Editing a minibinder against ZraR

The target is the transcriptional regulatory protein ZraR from Candidatus Brocadiales.

Target sequence: MNEKVLVIDDTEIIVSLFKRFLLRQGYDISTAYSYHGAMAKMGNIEFDLVLTDIDLGEDKSGIDILKEVKRTNPACPVILCTGNPDILTMSEARRIGAYDCMYKPVNLETLSHRINSALGNKTVSDIL

Starting binder: EKLLEVARFPLDKSDEFLIVVARDENDSDGYRVFIYYVSGNGTDLVDSMEVPKKQAEKVLKMVQ

In silico complex, binder last:
């Protein structure tokens, strides 16, 4: 019944913060700290939404995660998070398939609204 | 001495998540980060962990 959300960030405490907050919102949360960890989770679970930081502290990035999600489960919305607006504009993020791109500092109420909106649009997308 | 930095994530009403970053002044690579949940019932430790300096810096960039 609860929507399944994958939270990806190489910073463990931030993952914990987002997980704790989103659990309070009623979501079923899985976590990953790297591209490889995210691939392993997506190989075992079909997620309703993916939230990923762009900078994962390695050669692979949240952009690479976005590409893989859109290749394997194009109906799954991906929300990107970045501290550097010069890397990716909102227009560019949407053009490469992201549902949304959030800029740091992250407001948790805004995050909740963005996730809820993305999950509503997924339902409409499934009809199409 | 420890340098303590605090970041707040407000929620509805007066509840909030509080992230505290602490380090040993003599250990340039060592940081401990704490997450607290603050409510009318008090302050609860939700999680804590040791993190590398680079991760602590990312935490500080994600908060106001």
């Amino acid at each position: 019944m609860n929507e399944k959300v994958l939270v990806i960030d190489d910073t463990e405490i931030i993952v914990s913060l987002f997980k704790r907050f989103l659990l309070r919102q009623g979501y079923d949360i899985s976590t990953a700290y790297s591209y490889h960890g995210a691939m392993a989770k997506m190989g075992n679970i079909e997620f309703d939404l993916v939230l990923t930081d762009i900078d994962l502290g390695e050669d692979k990035s949240g952009i690479d995660i976005l590409k893989e999600v859109k290749r394997t489960n194009p109906a799954c919305p991906v929300i990107l998070c970045t501290g550097n607006p010069d890397i990716l504009t909102m227009s560019e993020a949407r053009r490469i398939g992201a549902y949304d791109c959030m800029y740091k500092p992250v407001n948790l109420e805004t995050l909740s609204h963005r996730i809820n909106s993305a999950l509503g649009n997924k339902t409409v997308s499934d009809i199409l | 001495e420890k340098l303590l930095e605090v970041a707040r994530f407000p929620l509805d009403k007066s509840d909030e998540f509080l992230i505290v970053v602490a380090r040993d002044e003599n250990d340039s690579d060592g940081y401990r980060v704490f997450i607290y949940y603050v409510s009318g019932n008090g302050t609860d430790l939700v999680d804590s962990m040791e993190v590398p300096k680079k991760q602590a810096e990312k935490v500080l960039k994600m908060v106001q």

All structures and binding outcomes here come from computer prediction rather than measurement.

The first design makes the edit Val33→Ile in the binder and ranks lower than the starting sequence, which remains the template. Val33 sits on the third strand against the target's Ile13. The variant cannot be placed on the target with confidence, so crowding by the extra carbon is only a guess.

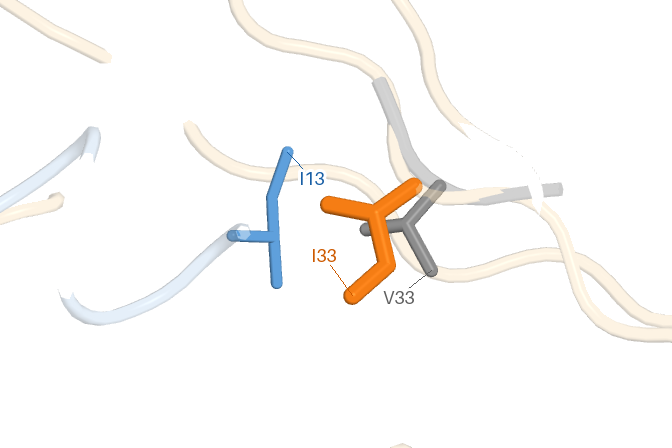
Val33→Ile is overlaid on the earlier pose near the target's Ile13, with the old side chain gray, the new one orange and target residues blue. The close-ups each come from a single predicted structure, whose polar contacts are dashed; some don't hold up in repeat predictions, and the text doesn't count them.

Ile19→Lys is predicted to be harmful and is dropped. On the second strand, Ile19 rests against the target's Leu17. No reliable pose emerges with lysine, whose charge is probably a poor match for that greasy neighbor.

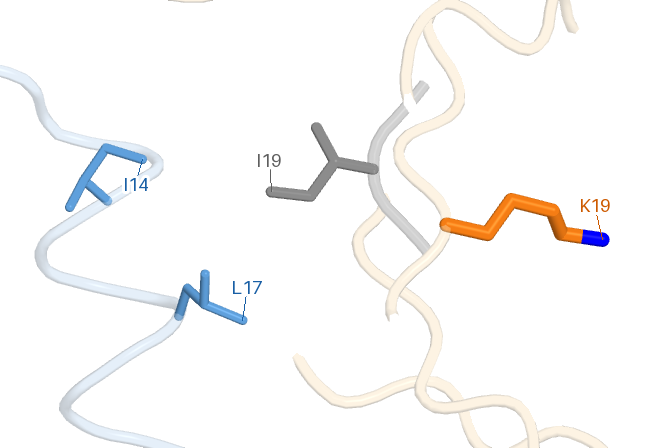
Ile19→Lys is shown with the target's Ile14 and Leu17.

Gln55→Glu + Met62→Asp is also disfavored by the calculation and discarded. Both positions are on the binder's helix, where Gln55 touches the target's Thr11 and Met62 lies against its Ile14 and Phe18. The new binding geometry is uncertain. An acid may be unwelcome on those hydrophobic residues or near the target's aspartates, but neither edit can be blamed separately.

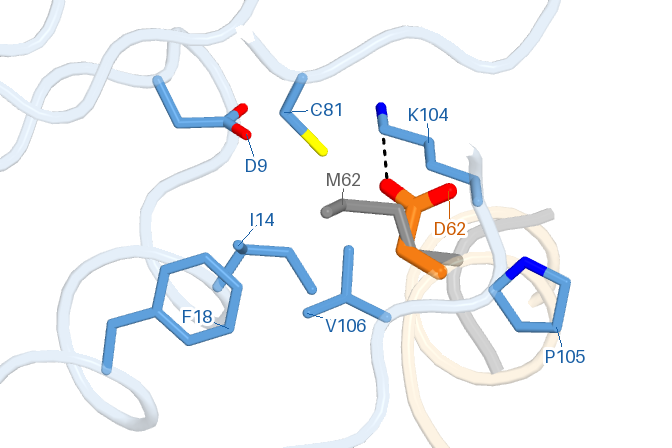
Met62→Asp is shown among target residues including Ile14, Phe18 and Lys104.

Met49→His + Val51→Tyr, on the fourth strand, ranks higher and becomes the template. His49 keeps methionine's contact with the target's Glu12 but loses Ile13. Val51 had no consistent partner, whereas Tyr51 lies against the target's Thr11 and Ile13 and hydrogen bonds to Glu12 and the backbone of Glu12 and Ile13. The binder's Val59 also picks up Ile13. Tyrosine's ring and hydroxyl seem well suited to this partly polar spot, though the gain belongs to the pair.

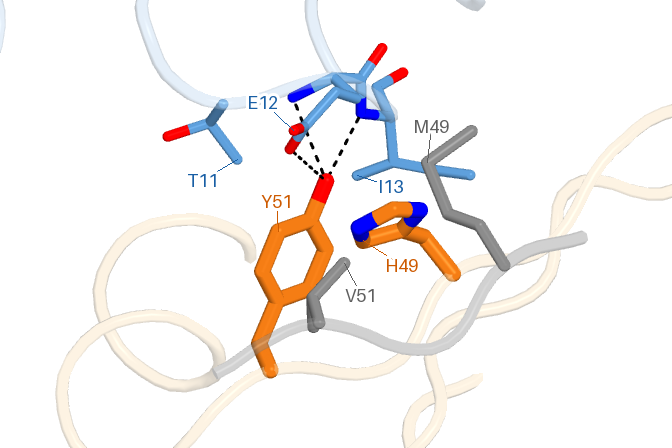
Met49→His + Val51→Tyr is shown with the target's Thr11, Glu12 and Ile13.

Met62→Thr is expected to give a stronger binder and is carried forward. In the template, Met62 touches the target's Ile14, Phe18, Lys104 and Val106, with a backbone hydrogen bond to Val106. Threonine gives up the packing on Val106, keeps the rest and adds a hydrogen bond to Lys104. A small, uncharged side chain that can both pack and hydrogen bond may be the attraction. Other contacts shift too: the binder's Asp15 gains a salt bridge to the target's Arg24, while its Val46 loses a backbone hydrogen bond to Arg20.

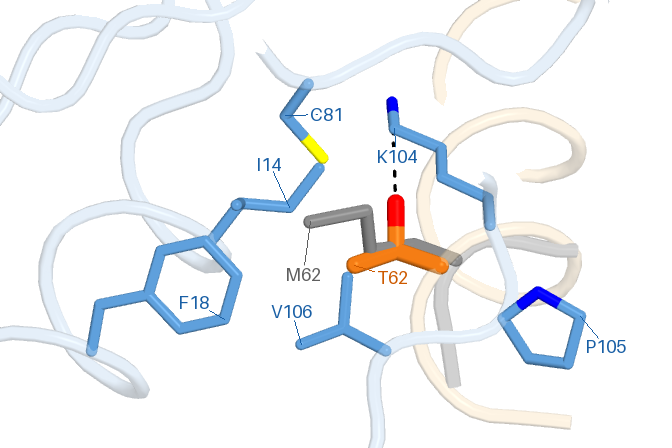
Met62→Thr is shown with target residues including Ile14, Phe18, Lys104 and Val106.

Next door, Val63→Met ranks lower, so valine stays. Val63 only grazes the target's Leu17 and Pro105. Methionine reaches Ile14 and Leu17, but the binder's Thr62 loses Phe18, suggesting that the longer side chain makes its contacts at a neighbor's expense.

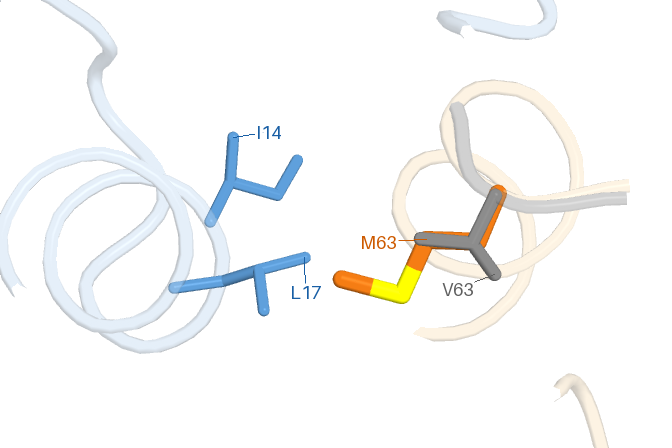
Val63→Met is shown with the target's Ile14 and Leu17.

The calculation favors Gln64→Lys, which joins the template. At the binder's C-terminus, both side chains merely brush the target's Pro105, so the contacts do not explain the gain.

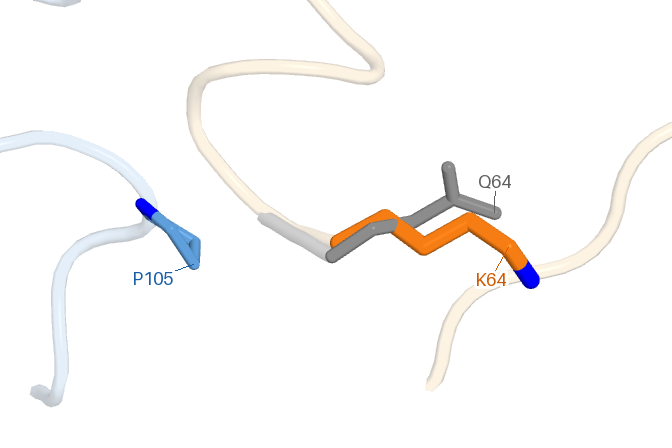
Gln64→Lys is shown beside the target's Pro105.

Pro52→Asn is predicted to be helpful and is kept. Neither residue makes lasting contact with the target from this spot on the fourth strand. Elsewhere, the binder's Phe17 regains a contact with the target's Arg24, while Asp15 loses its salt bridge and Gln55 leaves Thr11. Removing proline may relax the backbone, but the contacts offer no clear cause.

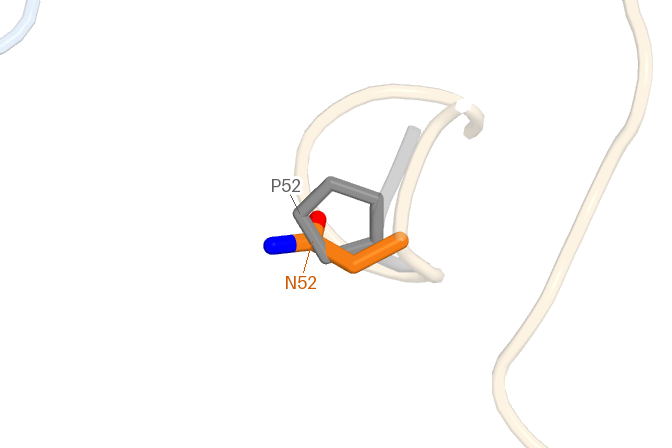
Pro52→Asn is shown with no target residue close enough to draw.

With Phe17→Trp, the design is expected to be a much weaker binder, and the edit is rejected. From the second strand, the binder's Phe17 nestles against the target's Leu17, Arg20, Phe21 and Arg24. Tryptophan keeps Leu17 and Arg20 but loses Phe21 and Arg24. The site appears to depend on the shape of the phenyl ring, which a larger aromatic does not reproduce.

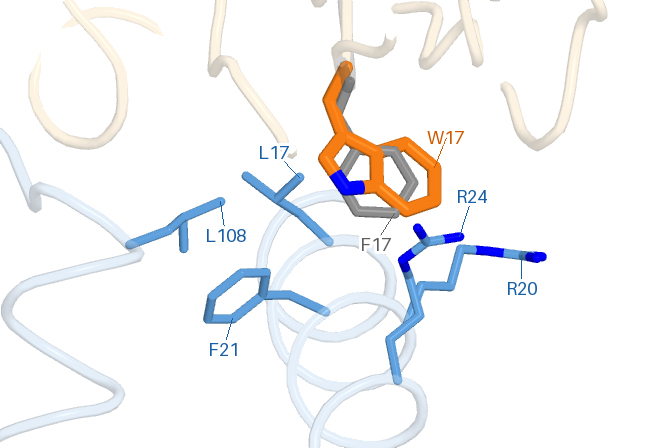
Phe17→Trp is shown with the target's Leu17, Arg20, Phe21, Arg24 and Leu108.

Asp47→Met ranks far lower and is set aside. Asp47, on the fourth strand, touches the target's Ile13 and Ser16 and hydrogen bonds to Ser16. The variant has no dependable pose, but methionine is a poor hydrogen bond partner, which may account for the drop.

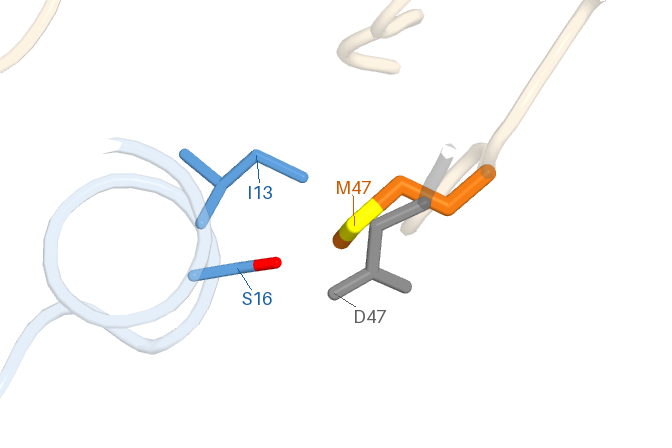
Asp47→Met is overlaid on the earlier pose near the target's Ile13 and Ser16.

Val33→Leu + Lys58→His is strongly disfavored, leaving the template unchanged. Leu33 still touches the target's Ile13, as valine did. On the helix, Lys58 forms salt bridges with the target's Asp9, Asp10 and Asp53 and a hydrogen bond to the backbone of Asp55, despite the like charge of Lys104 nearby. Shorter and mostly neutral, histidine loses these bonds and only skims Thr11 and Lys104. That is a plausible cause, but Leu33 may contribute, since isoleucine there also ranked lower.

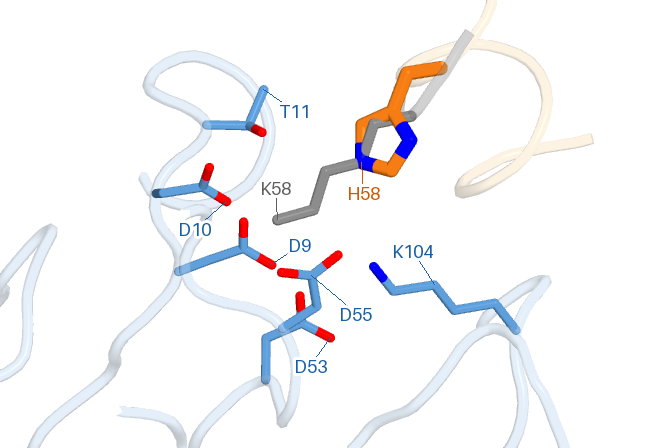
Lys58→His is shown with target residues including Asp9, Asp10, Asp53 and Asp55.

Ile35→Leu + Asp44→Arg ranks higher and is adopted as the template. On the third strand, Leu35 covers the same target residues as isoleucine: Ile13, Ser16 and Leu17. On the fourth, Asp44 had no regular partner, and Arg44 sits near the target's Arg20, which would ordinarily repel it. The binder's Ile19 also loses touch with Leu17. These contacts leave the improvement unexplained, and neither edit can claim it alone.

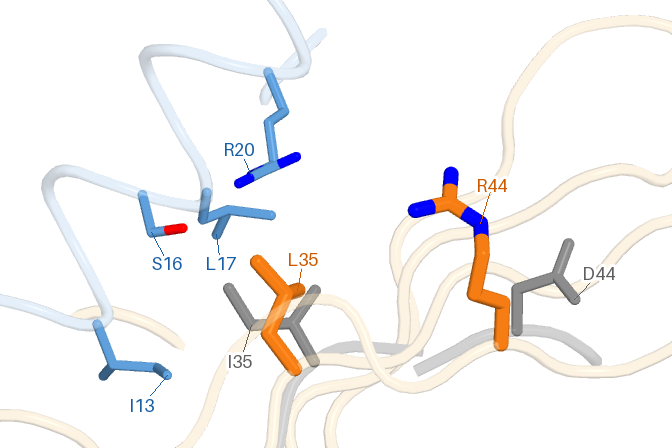
Ile35→Leu + Asp44→Arg is shown with the target's Ile13, Ser16, Leu17 and Arg20.

Gln55→Lys ranks about level with the template and is not taken up. Gln55 by now has no persistent target contact. Lysine touches the target's Thr11 and forms a salt bridge with Asp10 and a hydrogen bond to its backbone. Competition from water may leave these bonds with little net value.

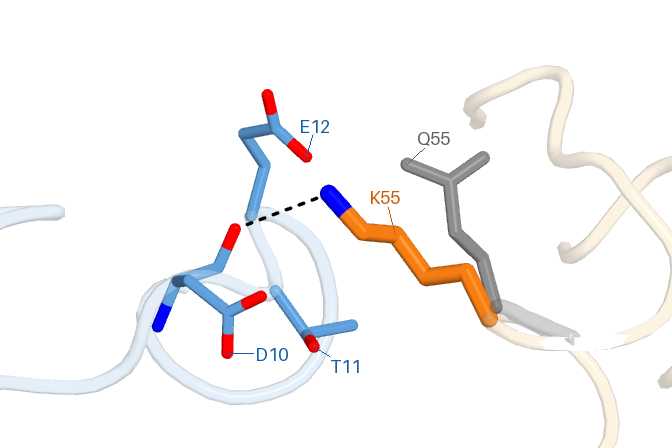
Gln55→Lys is shown with the target's Asp10, Thr11 and Glu12.

Val46→Leu is predicted to be harmless but no better, so the template keeps valine. Both residues lean on the target's Arg20 from the fourth strand, and the leucine variant adds a backbone hydrogen bond to it. Either aliphatic side chain seems adequate here.

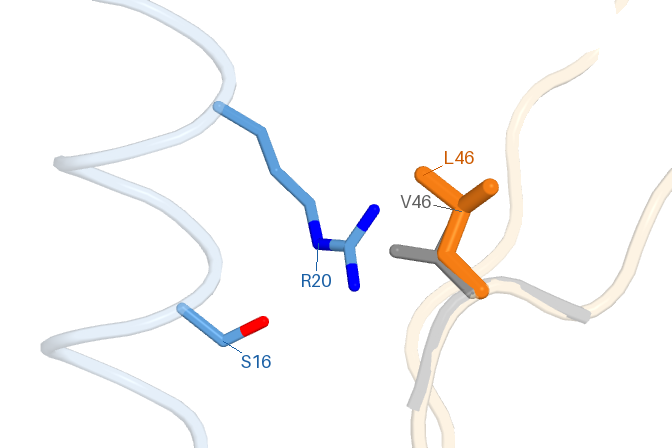
Val46→Leu is shown with the target's Ser16 and Arg20.

Lys61→Ala leaves the ranking essentially unchanged and is not retained. Lys61 reaches from the helix to the target's Gly83, while alanine makes only glancing contact with Lys104 and Pro105. The Gly83 contact apparently contributes little.

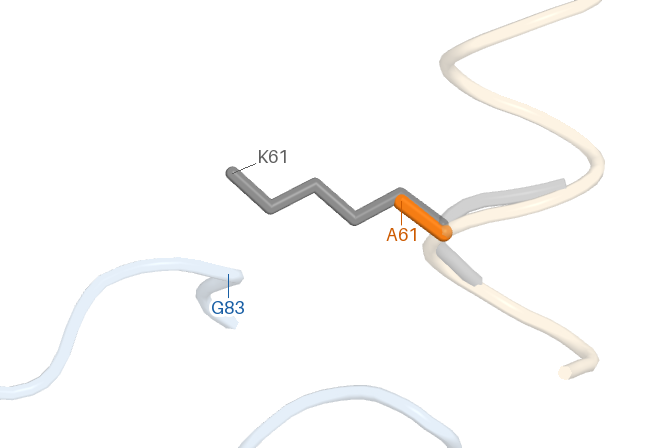
Lys61→Ala is shown near the target's Gly83.

Phe17→Gln ranks lower, and phenylalanine stays. Glutamine holds none of the ring's contacts with the target's Leu17, Arg20, Phe21 and Arg24. The binder's Asp12 and Glu16 gain salt bridges to Arg24 and its Leu18 reaches Leu17, apparently without making up the loss. As with tryptophan, the likely problem is losing phenylalanine's fit.

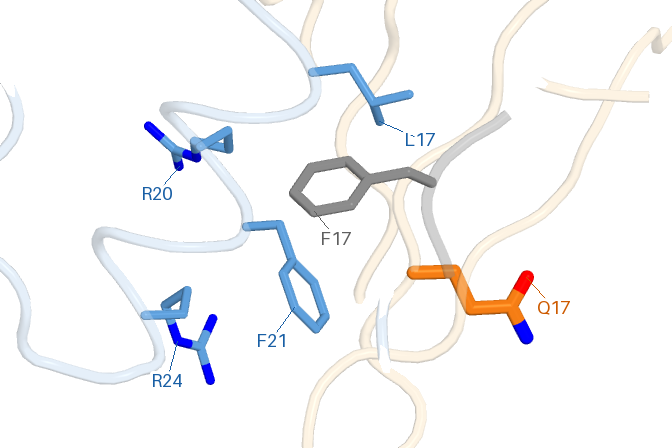
Phe17→Gln is shown with the target's Leu17, Arg20, Phe21 and Arg24.

The best design carries Ile35→Leu + Asp44→Arg + Met49→His + Val51→Tyr + Pro52→Asn + Met62→Thr + Gln64→Lys. It ranks far higher than the starting binder, and its interface is predicted with confidence.

Final binder: EKLLEVARFPLDKSDEFLIVVARDENDSDGYRVFLYYVSGNGTRLVDSHEYNKKQAEKVLKTVK

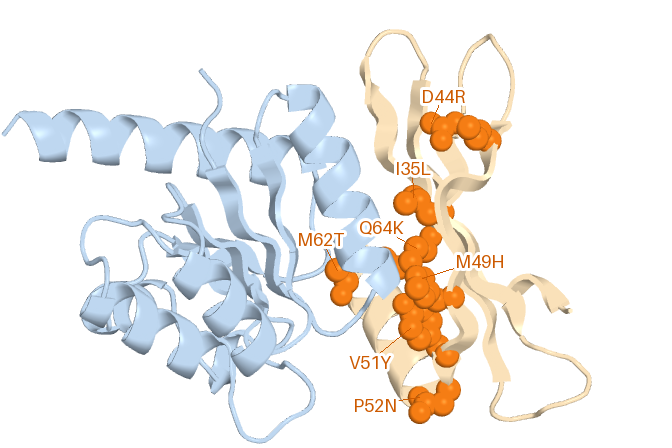
The final complex is shown with the target pale blue, the binder pale orange and side chains that differ from the start as orange spheres.

For this target, the predictions favor a well-fitted hydrophobic face over its Ile13, Ile14, Leu17 and Phe21. The binder supplies this with Phe17, Val33 and Leu35, supported by Phe9, Leu11 and Val59. Around that face, the favored design has specific polar partners: Asp47 for the target's Ser16, Tyr51 for its Thr11 to Ile13 stretch, Lys58 for its Asp9, Asp10 and Asp53, and Thr62 for its Ile14 and Lys104. The evidence for Leu35, Tyr51 and Lys58 comes from paired edits.

The predictions argue against larger side chains at binder positions 33 and 63, tryptophan or glutamine at 17, lysine at 19, methionine at 47, and the acidic pair at 55 and 62. Positions 46, 55 and 61 allow some variation, though added contacts there do not necessarily improve predicted binding.